# Nanobody variants against a heavy-metal-associated domain

The target is a heavy-metal-associated domain-containing protein from Actinomycetes, and the sequence shown may be one domain of it.

Target sequence: MCASCETGSAQTASAASESRQFSVAGMSCQPCATKVDTAVRAVAGVTDVRVDLSAGRITVAGNADENQIRAAVTDAGYRITTP

Starting nanobody (VHH): EVQLVESGGGLVQPGGSLRLSCAASGFTFSDNDIIHWVRRAPGKGEELVARLILYNGLTYYADSVKGRFTISADISKNTAYLQMNSLRVEDTAVYYCARKELVYEGGILYASEKHWGQGTLVTVSS

This is the structural model for those sequences.
């Protein structure tokens, strides 16, 4: 039994319980979602990313700085539309 | 069928180098894959050592190995690597290769755990 990745336990539940949600404007297709996911996932402190394309929302697990998450989304060509 | 097979472990003296390999079979690495190296030392929990996001090429390294270890992949050989330089006794562990795949289901994109290797032992001892 190799549960070797520390972020792998109960992925869906962990994302919901330790995570923040952001609305992202302009994200209308799966390649767009992948671009946002991988850009945000590279931010220091991010442990997981989940993108709900139909809702235009991302869920970010980890203790990453919100400004860095916003910068990564902007760098990918999209915009967080705030709470 | 679908496997990740690690190799390259062994006994090495402090200050030495090893290169671990992680060969995929039964599937081909693609841009949707995120490759991880994880280690488990005796009496300790699991530690994420390095991660490579194939989509954009970005990497992560644990502070304990930064500057000494390098993760890479050669897609034409369907193999990922961990180059370990300046090895220390505290690097002694079983090293595992793991793959997560970005999947899109029901309007949701997420990373799922797909494949694990069996591990390769690295012992650093004088």
């Amino acid at each position: 039994m190799c549960a070797s990745c520390e972020t792998g336990s109960a992925q869906t539940a962990s994302a919901a319980s330790e995570s923040r949600q952001f609305s992202v404007a302009g994200m209308s297709c799966q390649p767009c979602a992948t671009k946002v996911d991988t850009a945000v996932r590279a931010v220091a402190g991010v442990t997981d990313v989940r993108v709900d394309l139909s809702a235009g929302r991302i869920t970010v697990a980890g203790n990453a700085d919100e400004n860095q998450i916003r910068a990564a989304v902007t760098d990918a060509g999209y915009r967080i539309t705030t709470p | 069928e679908v496997q990740l097979v690690e190799s390259g472990g062994g006994l090495v003296q402090p200050g030495g180098s090893l290169r671990l390999s992680c060969a995929a079979s039964g599937f081909t690495f693609s841009d949707n894959d995120i490759i991880h190296w994880v280690r488990r030392a005796p009496g300790k929990g699991e530690e994420l050592v390095a991660r490579l996001i194939l989509y954009n090429g970005l990497t992560y390294y644990a502070d304990s190995v930064k500057g000494r270890f390098t993760i890479s992949a050669d897609i034409s050989k369907n193999t990922a690597y961990l180059q370990m330089n300046s090895l220390r006794v505290e690097d002694t562990a079983v090293y595992y290769c793991a793959r997560k795949e970005l999947v899109y289901e029901g309007g949701i994109l997420y990373a799922s755990e797909k494949h694990w290797g069996q591990g390769t032992l690295v012992t650093v001892s004088s």

The target's site spans a helical face from Gln30 to Ala42, a strand from Thr47 to Asp52, and the loop residues Leu53 and Ser54. Numbering is sequential along each chain and follows no antibody scheme. All structures and binding effects here are computed and would need testing at the bench.

Each step mutates the template, the best design so far. Mutations carry forward only when a variant becomes the new template.

## 1. Leu109 to Ile and Tyr110 to Ile

The binder bearing these two CDR3 mutations is predicted to fall far short of the template. Leu109 rests against target Ala33, Thr34, Asp37 and Val51 and pairs its backbone with Val51, while Tyr110 only grazes target Val49 and Arg50. The variant has no reliable binding pose. Branching close to the backbone may fit poorly at 109, but either mutation could be responsible.

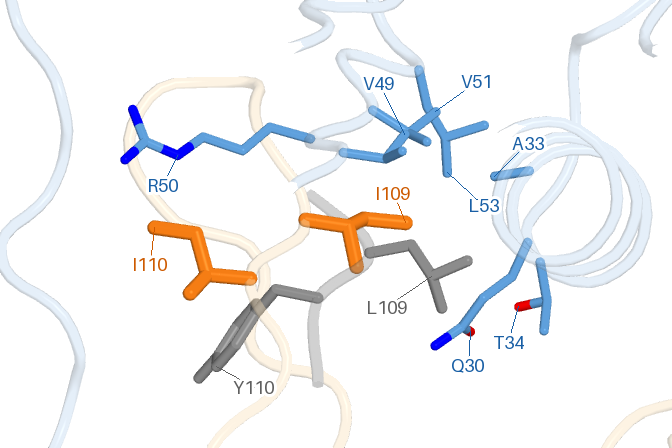
Leu109 to Ile and Tyr110 to Ile, with old side chains gray, new ones orange, and target residues including Ala33, Thr34, Arg50 and Val51 blue. Dashes in these pictures mark polar contacts in a single prediction; the discussion ignores those that don't recur across predictions.

## 2. Ile108 to Glu and Leu109 to Tyr

The prediction for this pair is a much worse binder. Ile108 lies across target Arg50 and Asp52, and no dependable complex emerges for the variant. Glutamate could be repelled by Asp52, and tyrosine may be too large for leucine's place between helix and strand.

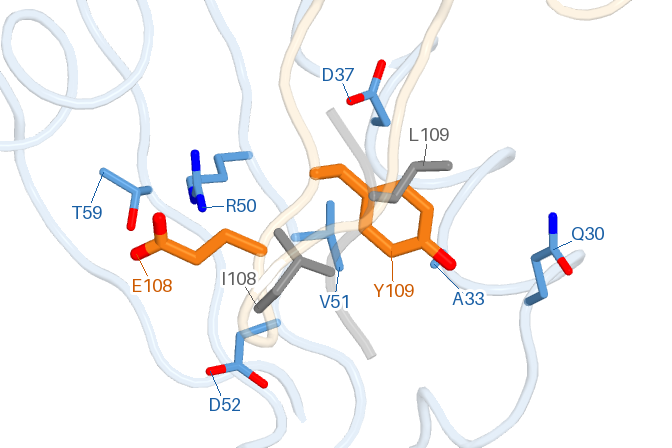
Ile108 to Glu and Leu109 to Tyr, laid onto the template's pose near target Ala33, Asp37, Arg50 and Asp52.

## 3. Ile53 to Val and Gly107 to Ala

Set against the template, this variant is expected to bind far more weakly. Ile53 in CDR2 contacts target Thr38, Arg41 and Ala42, and Gly107 in CDR3 shares a backbone hydrogen bond with target Leu53. The variant cannot be placed with confidence, so looser helix packing and an altered CDR3 shape are only possibilities.

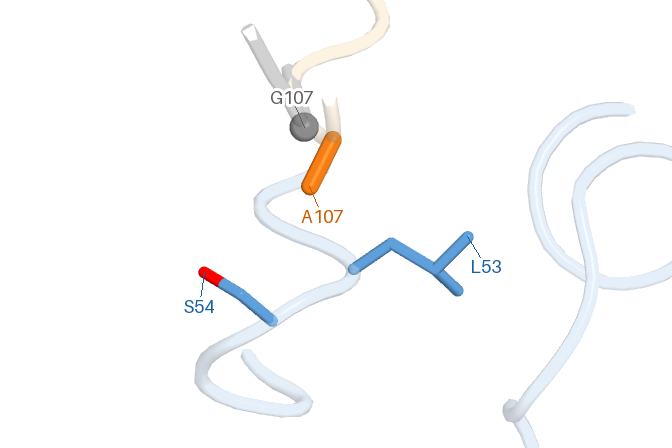
Gly107 to Ala beside target Leu53 and Ser54.

## 4. Tyr55 to Asp and Ile108 to Phe

The binder carrying both mutations greatly underperforms the template in the prediction. Tyr55 in CDR2 covers target Thr34, Lys35 and Thr38, a surface that a short, charged aspartate is unlikely to cover as well. Phenylalanine might also crowd the target strand, but the pose is too uncertain to tell.

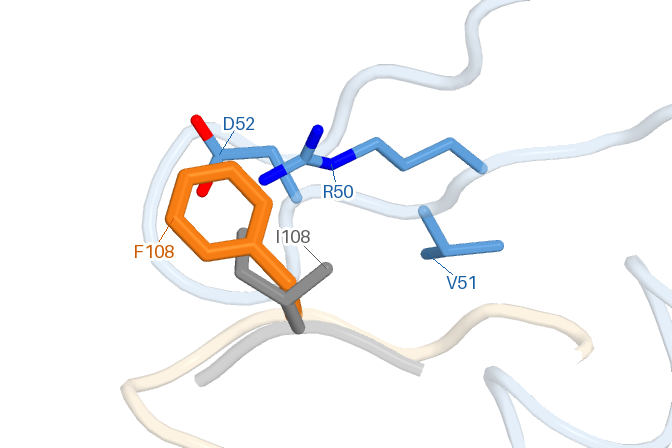
Ile108 to Phe with target Arg50, Val51 and Asp52.

## 5. Tyr110 to Arg

This single mutation is predicted to give a far worse binder. Although Tyr110 only brushes target Val49 and Arg50, the variant has no trustworthy pose. Repulsion between the new arginine and target Arg50 is a plausible cause.

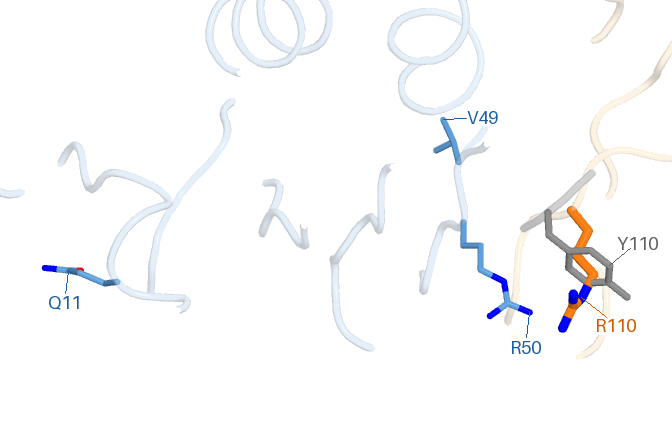
Tyr110 to Arg near target Gln11, Val49 and Arg50.

## 6. Ile53 to Leu and Tyr104 to Phe

Compared with the template, this variant is a much weaker predicted binder. Ile53 sits on the target helix, and Tyr104 in CDR3 touches target Gln30 and Leu53. Both mutations are conservative, moving a branch point and removing a hydroxyl, yet the pose becomes unreliable. The contacts do not show which is to blame.

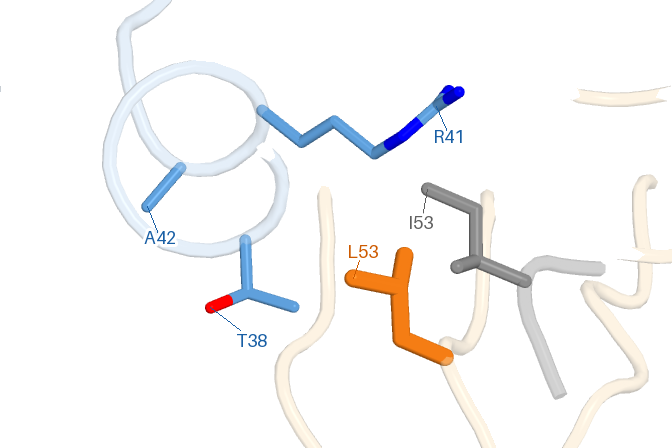
Ile53 to Leu with target Thr38, Arg41 and Ala42.

## 7. Lys100 to Ser and Tyr104 to Met

The binder with these CDR3 mutations is computed to trail the template by a wide margin. Lys100 has no steady target contact, whereas Tyr104 meets target Gln30 and Leu53. No convincing pose results. Flexible methionine may replace the ring poorly, or the lysine may matter indirectly.

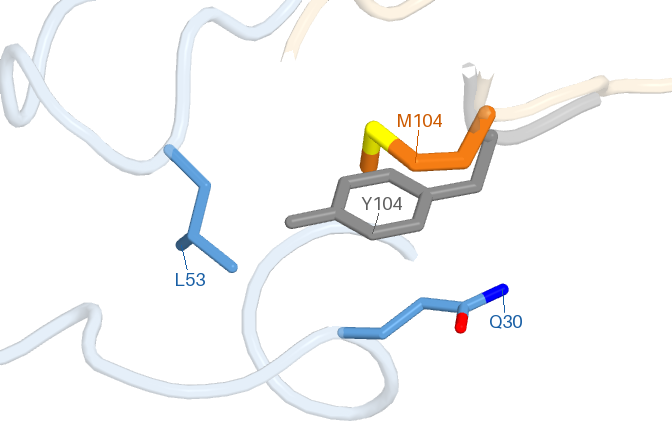
Tyr104 to Met, laid onto the template's pose beside target Gln30 and Leu53.

## 8. Leu102 to Tyr and Glu113 to Asp

For this CDR3 pair, the expectation is much worse binding. Leu102 skims target Thr34, Asp37, Thr38 and Arg41, and Glu113 has no consistent partner on the target. Tyrosine may crowd the helix, though the variant's uncertain placement leaves that open.

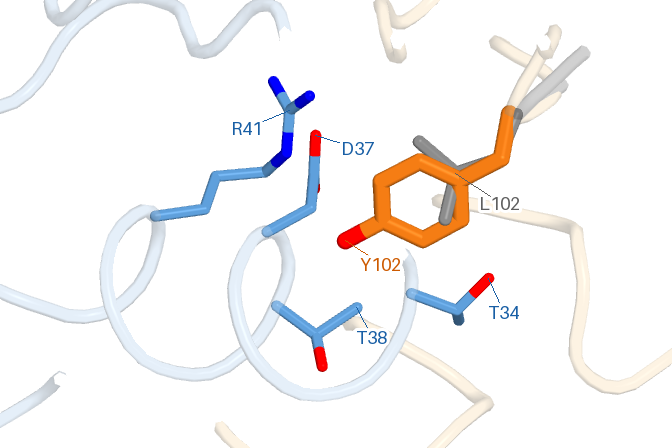
Leu102 to Tyr, laid onto the template's pose near target Thr34, Asp37, Thr38 and Arg41.

## 9. Ile53 to Phe and Leu102 to Tyr

This variant is modelled as a weaker binder than the template. Tyr102 contacts target Thr34 and Asp37 and hydrogen-bonds to Asp37 and Thr38. Phe53 keeps target Thr38 and Arg41 but loses Ala42.

Elsewhere, binder Ile34 leaves target Arg41, Leu58 leaves target Ala42, and Asn56 loses its hydrogen bond to the target Thr38 backbone. Binder Lys100 also comes close to the like-charged Arg41. The added bulk seems to gain local contacts at the expense of the wider fit.

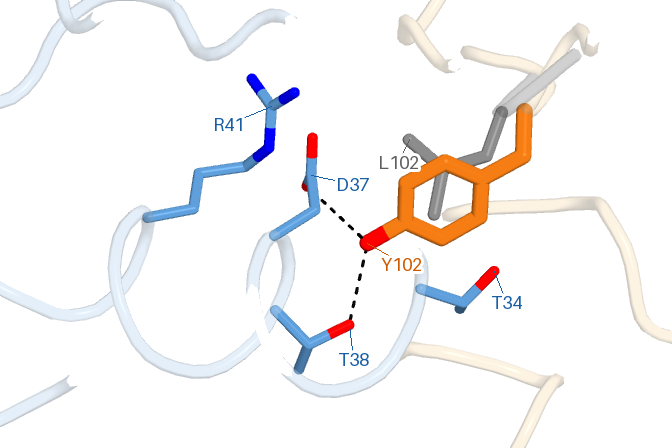
Leu102 to Tyr with target Thr34, Asp37, Thr38 and Arg41.

## 10. Tyr110 to His

The binder bearing His110 is predicted to outperform the template, and it becomes the new template. Histidine packs against target Arg50, which tyrosine hardly reaches, although binder Arg51 loses its hydrogen bond to the target Arg41 backbone. A compact, mostly neutral ring may suit this spot better than the larger tyrosine or charged arginine.

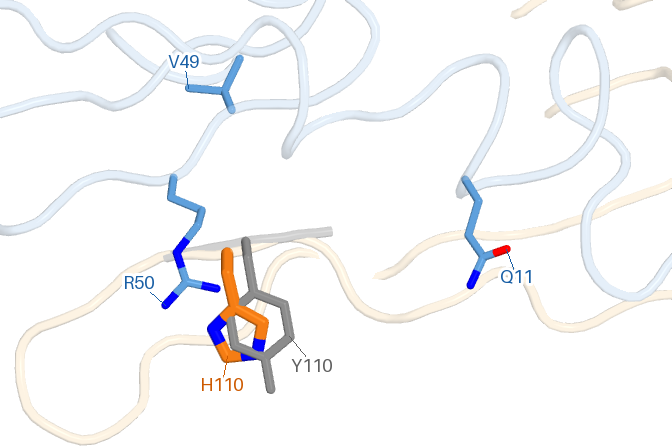
Tyr110 to His near target Gln11, Val49 and Arg50.

## 11. Tyr55 to Ile

The computed verdict on this mutation is a far worse binder. Ile55 retains target Thr38 but gives up Thr34 and Lys35. Binder Arg51 regains its hydrogen bond, Asn56 bonds to target Thr38 through that residue's side chain instead of its backbone, and binder Tyr60 reaches target Ala44. These shifts do not compensate, suggesting that the ring's broad coverage of the helix matters.

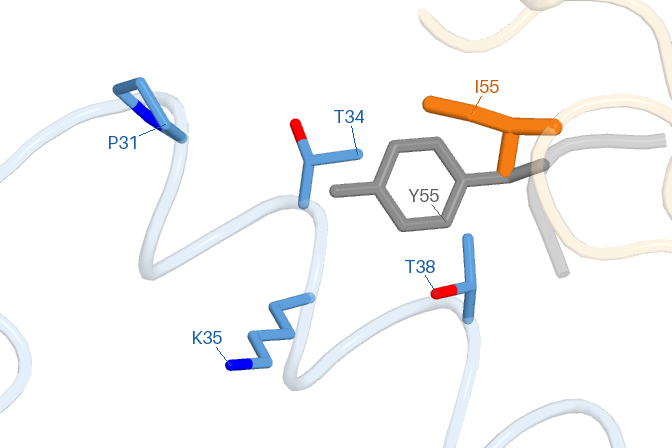
Tyr55 to Ile with target Pro31, Thr34, Lys35 and Thr38.

## 12. Asn32 to Thr and Ile108 to Val

Against the template, this variant is expected to bind more weakly. Position 32 in CDR1 loses a faint contact with target Thr34. Val108 touches target Arg50 and Asp52, whereas isoleucine in this template touches only Asp52. These contacts do not readily explain the decline.

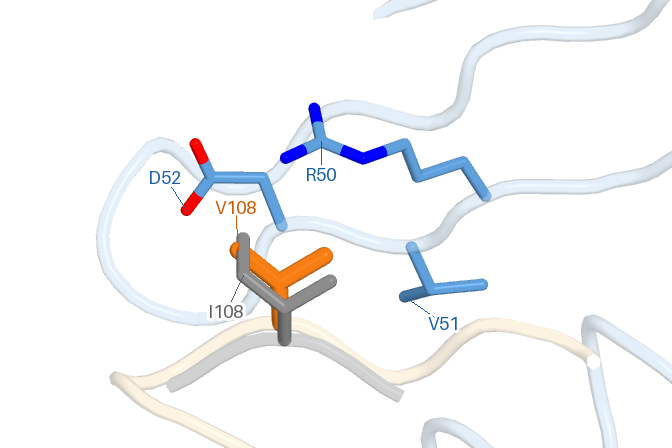
Ile108 to Val with target Arg50, Val51 and Asp52.

## 13. Lys100 to Arg and Tyr104 to Phe

The binder carrying this pair beats the template in the prediction, and both mutations carry forward. Arg100, like the lysine, lies near the positive target Arg41, but it adds a salt bridge to target Asp48. Phe104 keeps target Gln30 and Leu53, while His110 loses its contact with target Arg50. The salt bridge is an appealing explanation, though neither mutation is tested alone.

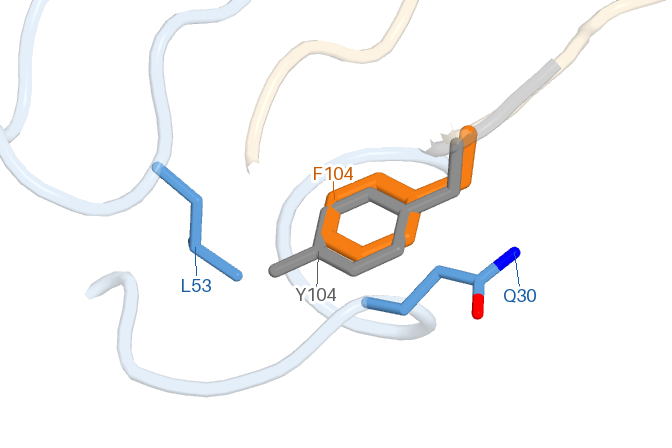
Tyr104 to Phe beside target Gln30 and Leu53.

## 14. Tyr55 to Val and Leu102 to Phe

These mutations are predicted to make a much worse binder. In the template, Tyr55 lies on target Thr34 and Thr38, and Leu102 lightly touches the same helix. The variant has no reliable pose. The result resembles earlier losses with a smaller residue at 55 or a ring at 102, and either could contribute.

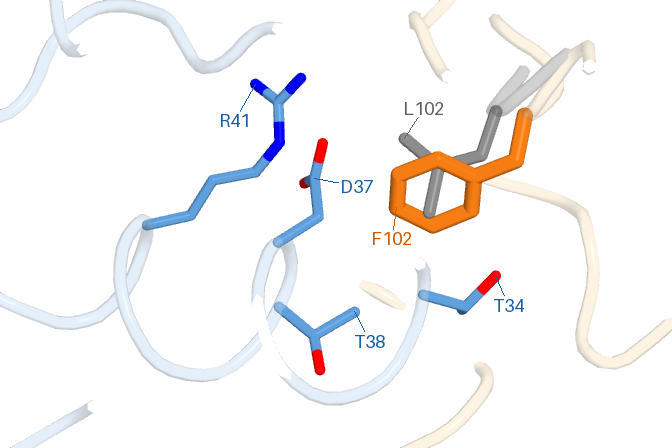
Leu102 to Phe with target Thr34, Asp37, Thr38 and Arg41.

## 15. Leu109 to Gln

The Gln109 variant is a weaker predicted binder than the template. It keeps the backbone bond to target Val51 and the packing against Ala33, Asp37 and Val51. It stops packing against target Thr34 but hydrogen-bonds to both Thr34 and Asp37. Those bonds may not repay the cost of stripping water from an amide where leucine otherwise sits.

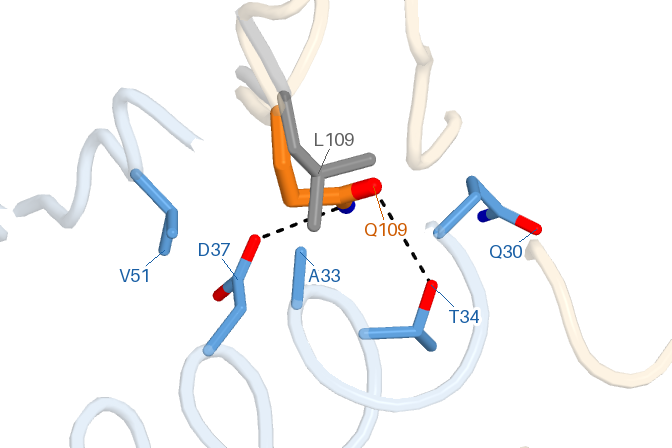
Leu109 to Gln among target Ala33, Thr34, Asp37 and Val51.

## 16. Phe104 to Ile and Glu113 to Ser

The binder with both mutations is computed to underperform the template. Ile104 still meets target Gln30 and Leu53, position 113 still lacks a steady contact, and His110 regains target Arg50. The contacts offer no clear cause, though a flat ring may fit better at 104.

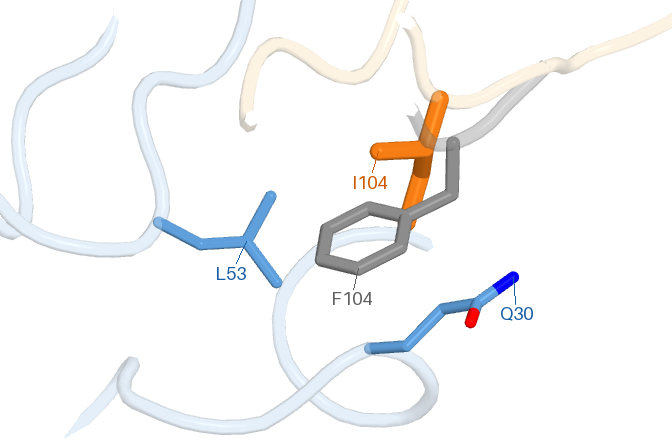
Phe104 to Ile beside target Gln30 and Leu53.

## 17. Glu101 to Arg and Gly107 to Asn

The prediction for this CDR3 pair is a better binder, which becomes the template. Asn107 preserves the backbone bond to target Leu53 and adds packing against it. Phe104 shifts from target Leu53 to Ala33, and Leu102 settles against target Asp37. Position 101 has no steady target contact before or after. A closer CDR3 fit may explain the gain, with either mutation contributing.

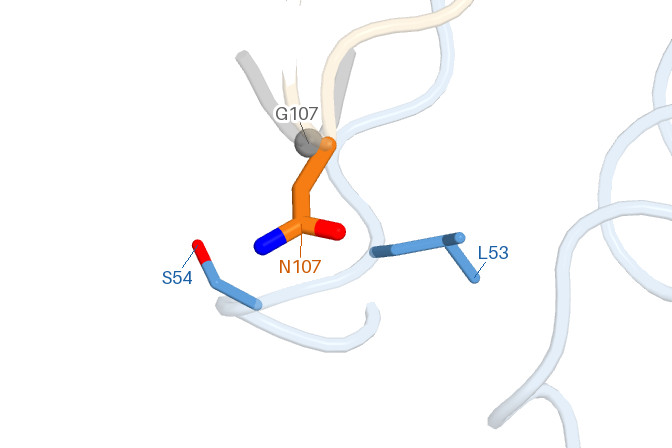
Gly107 to Asn beside target Leu53 and Ser54.

## 18. Phe104 to Tyr and Asn107 to Gly

Set against the template, this double reversion is expected to bind more weakly. Gly107 keeps only the backbone bond to target Leu53, and Tyr104 trades target Ala33 for Leu53. His110 replaces Ile108 against target Arg50. Since Arg100 and Arg101 remain, at least one of Phe104 and Asn107 appears useful.

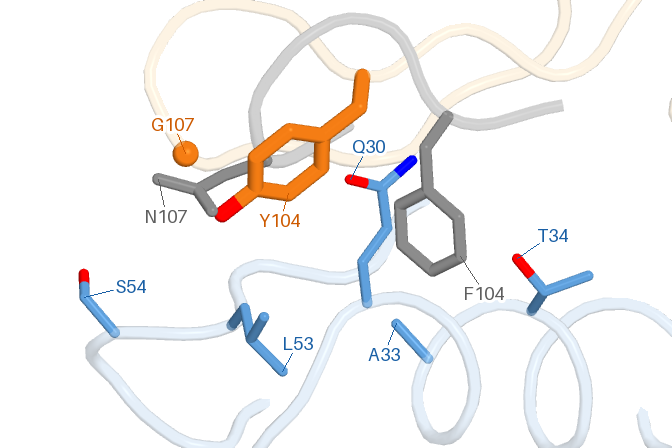
Phe104 to Tyr and Asn107 to Gly with target Gln30, Ala33, Leu53 and Ser54.

## 19. Ile34 to Leu and Asn107 to His

The binder bearing these mutations is predicted to perform about like the template, which stays unchanged. Leu34 in CDR1 maintains the contact with target Arg41. His107 keeps the backbone bond to target Leu53 but leans on Ser54, while Phe104 regains target Leu53. The rearranged packing may be roughly an even trade.

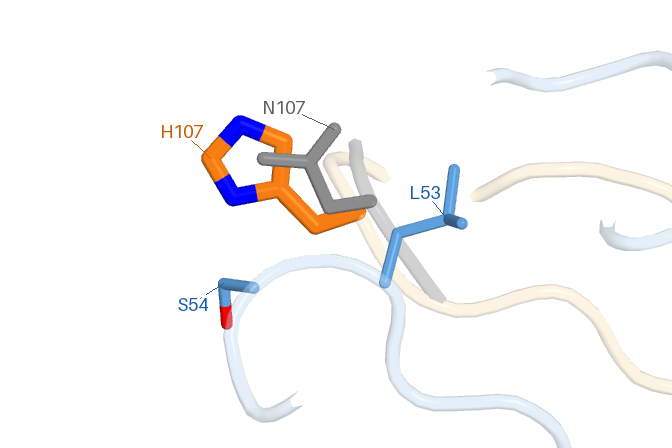
Asn107 to His beside target Leu53 and Ser54.

## The best design and what the target favors

The best design comes from step 17 and is predicted to bind far better than the start. It carries Lys100 to Arg, Glu101 to Arg, Tyr104 to Phe, Gly107 to Asn and Tyr110 to His, all in CDR3.

Final sequence: EVQLVESGGGLVQPGGSLRLSCAASGFTFSDNDIIHWVRRAPGKGEELVARLILYNGLTYYADSVKGRFTISADISKNTAYLQMNSLRVEDTAVYYCARRRLVFEGNILHASEKHWGQGTLVTVSS

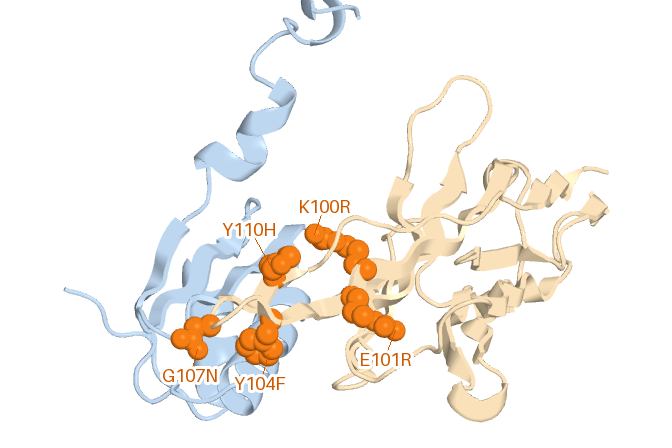
The final complex, with the target pale blue, the binder pale orange and side chains that differ from the start as orange spheres.

In the confidently modelled final interface, binder Ile53, Tyr55 and Leu58 cover the target helix, with hydrogen bonds from Arg51 and Asn56. The predictions favor keeping this CDR2 surface, especially the broad ring at 55, along with an aliphatic residue at 34 against target Arg41.

In CDR3, they favor nonpolar Leu109 between helix and strand, Ile108 across target Arg50 and Asp52, and backbone hydrogen bonds from 107 and 109 to target Leu53 and Val51. Histidine is preferred at 110, although its contact with the target comes and goes. Paired mutations give less direct support to Arg100 near target Asp48, Phe104 against Gln30 and Ala33, and asparagine or histidine at 107 against the target loop.

The predictions argue against arginine at 110, glutamine at 109 and smaller residues at 55. More tentatively, they also disfavor aromatic rings at 102, losing the ring at 104, and replacing Ile53 or Ile108.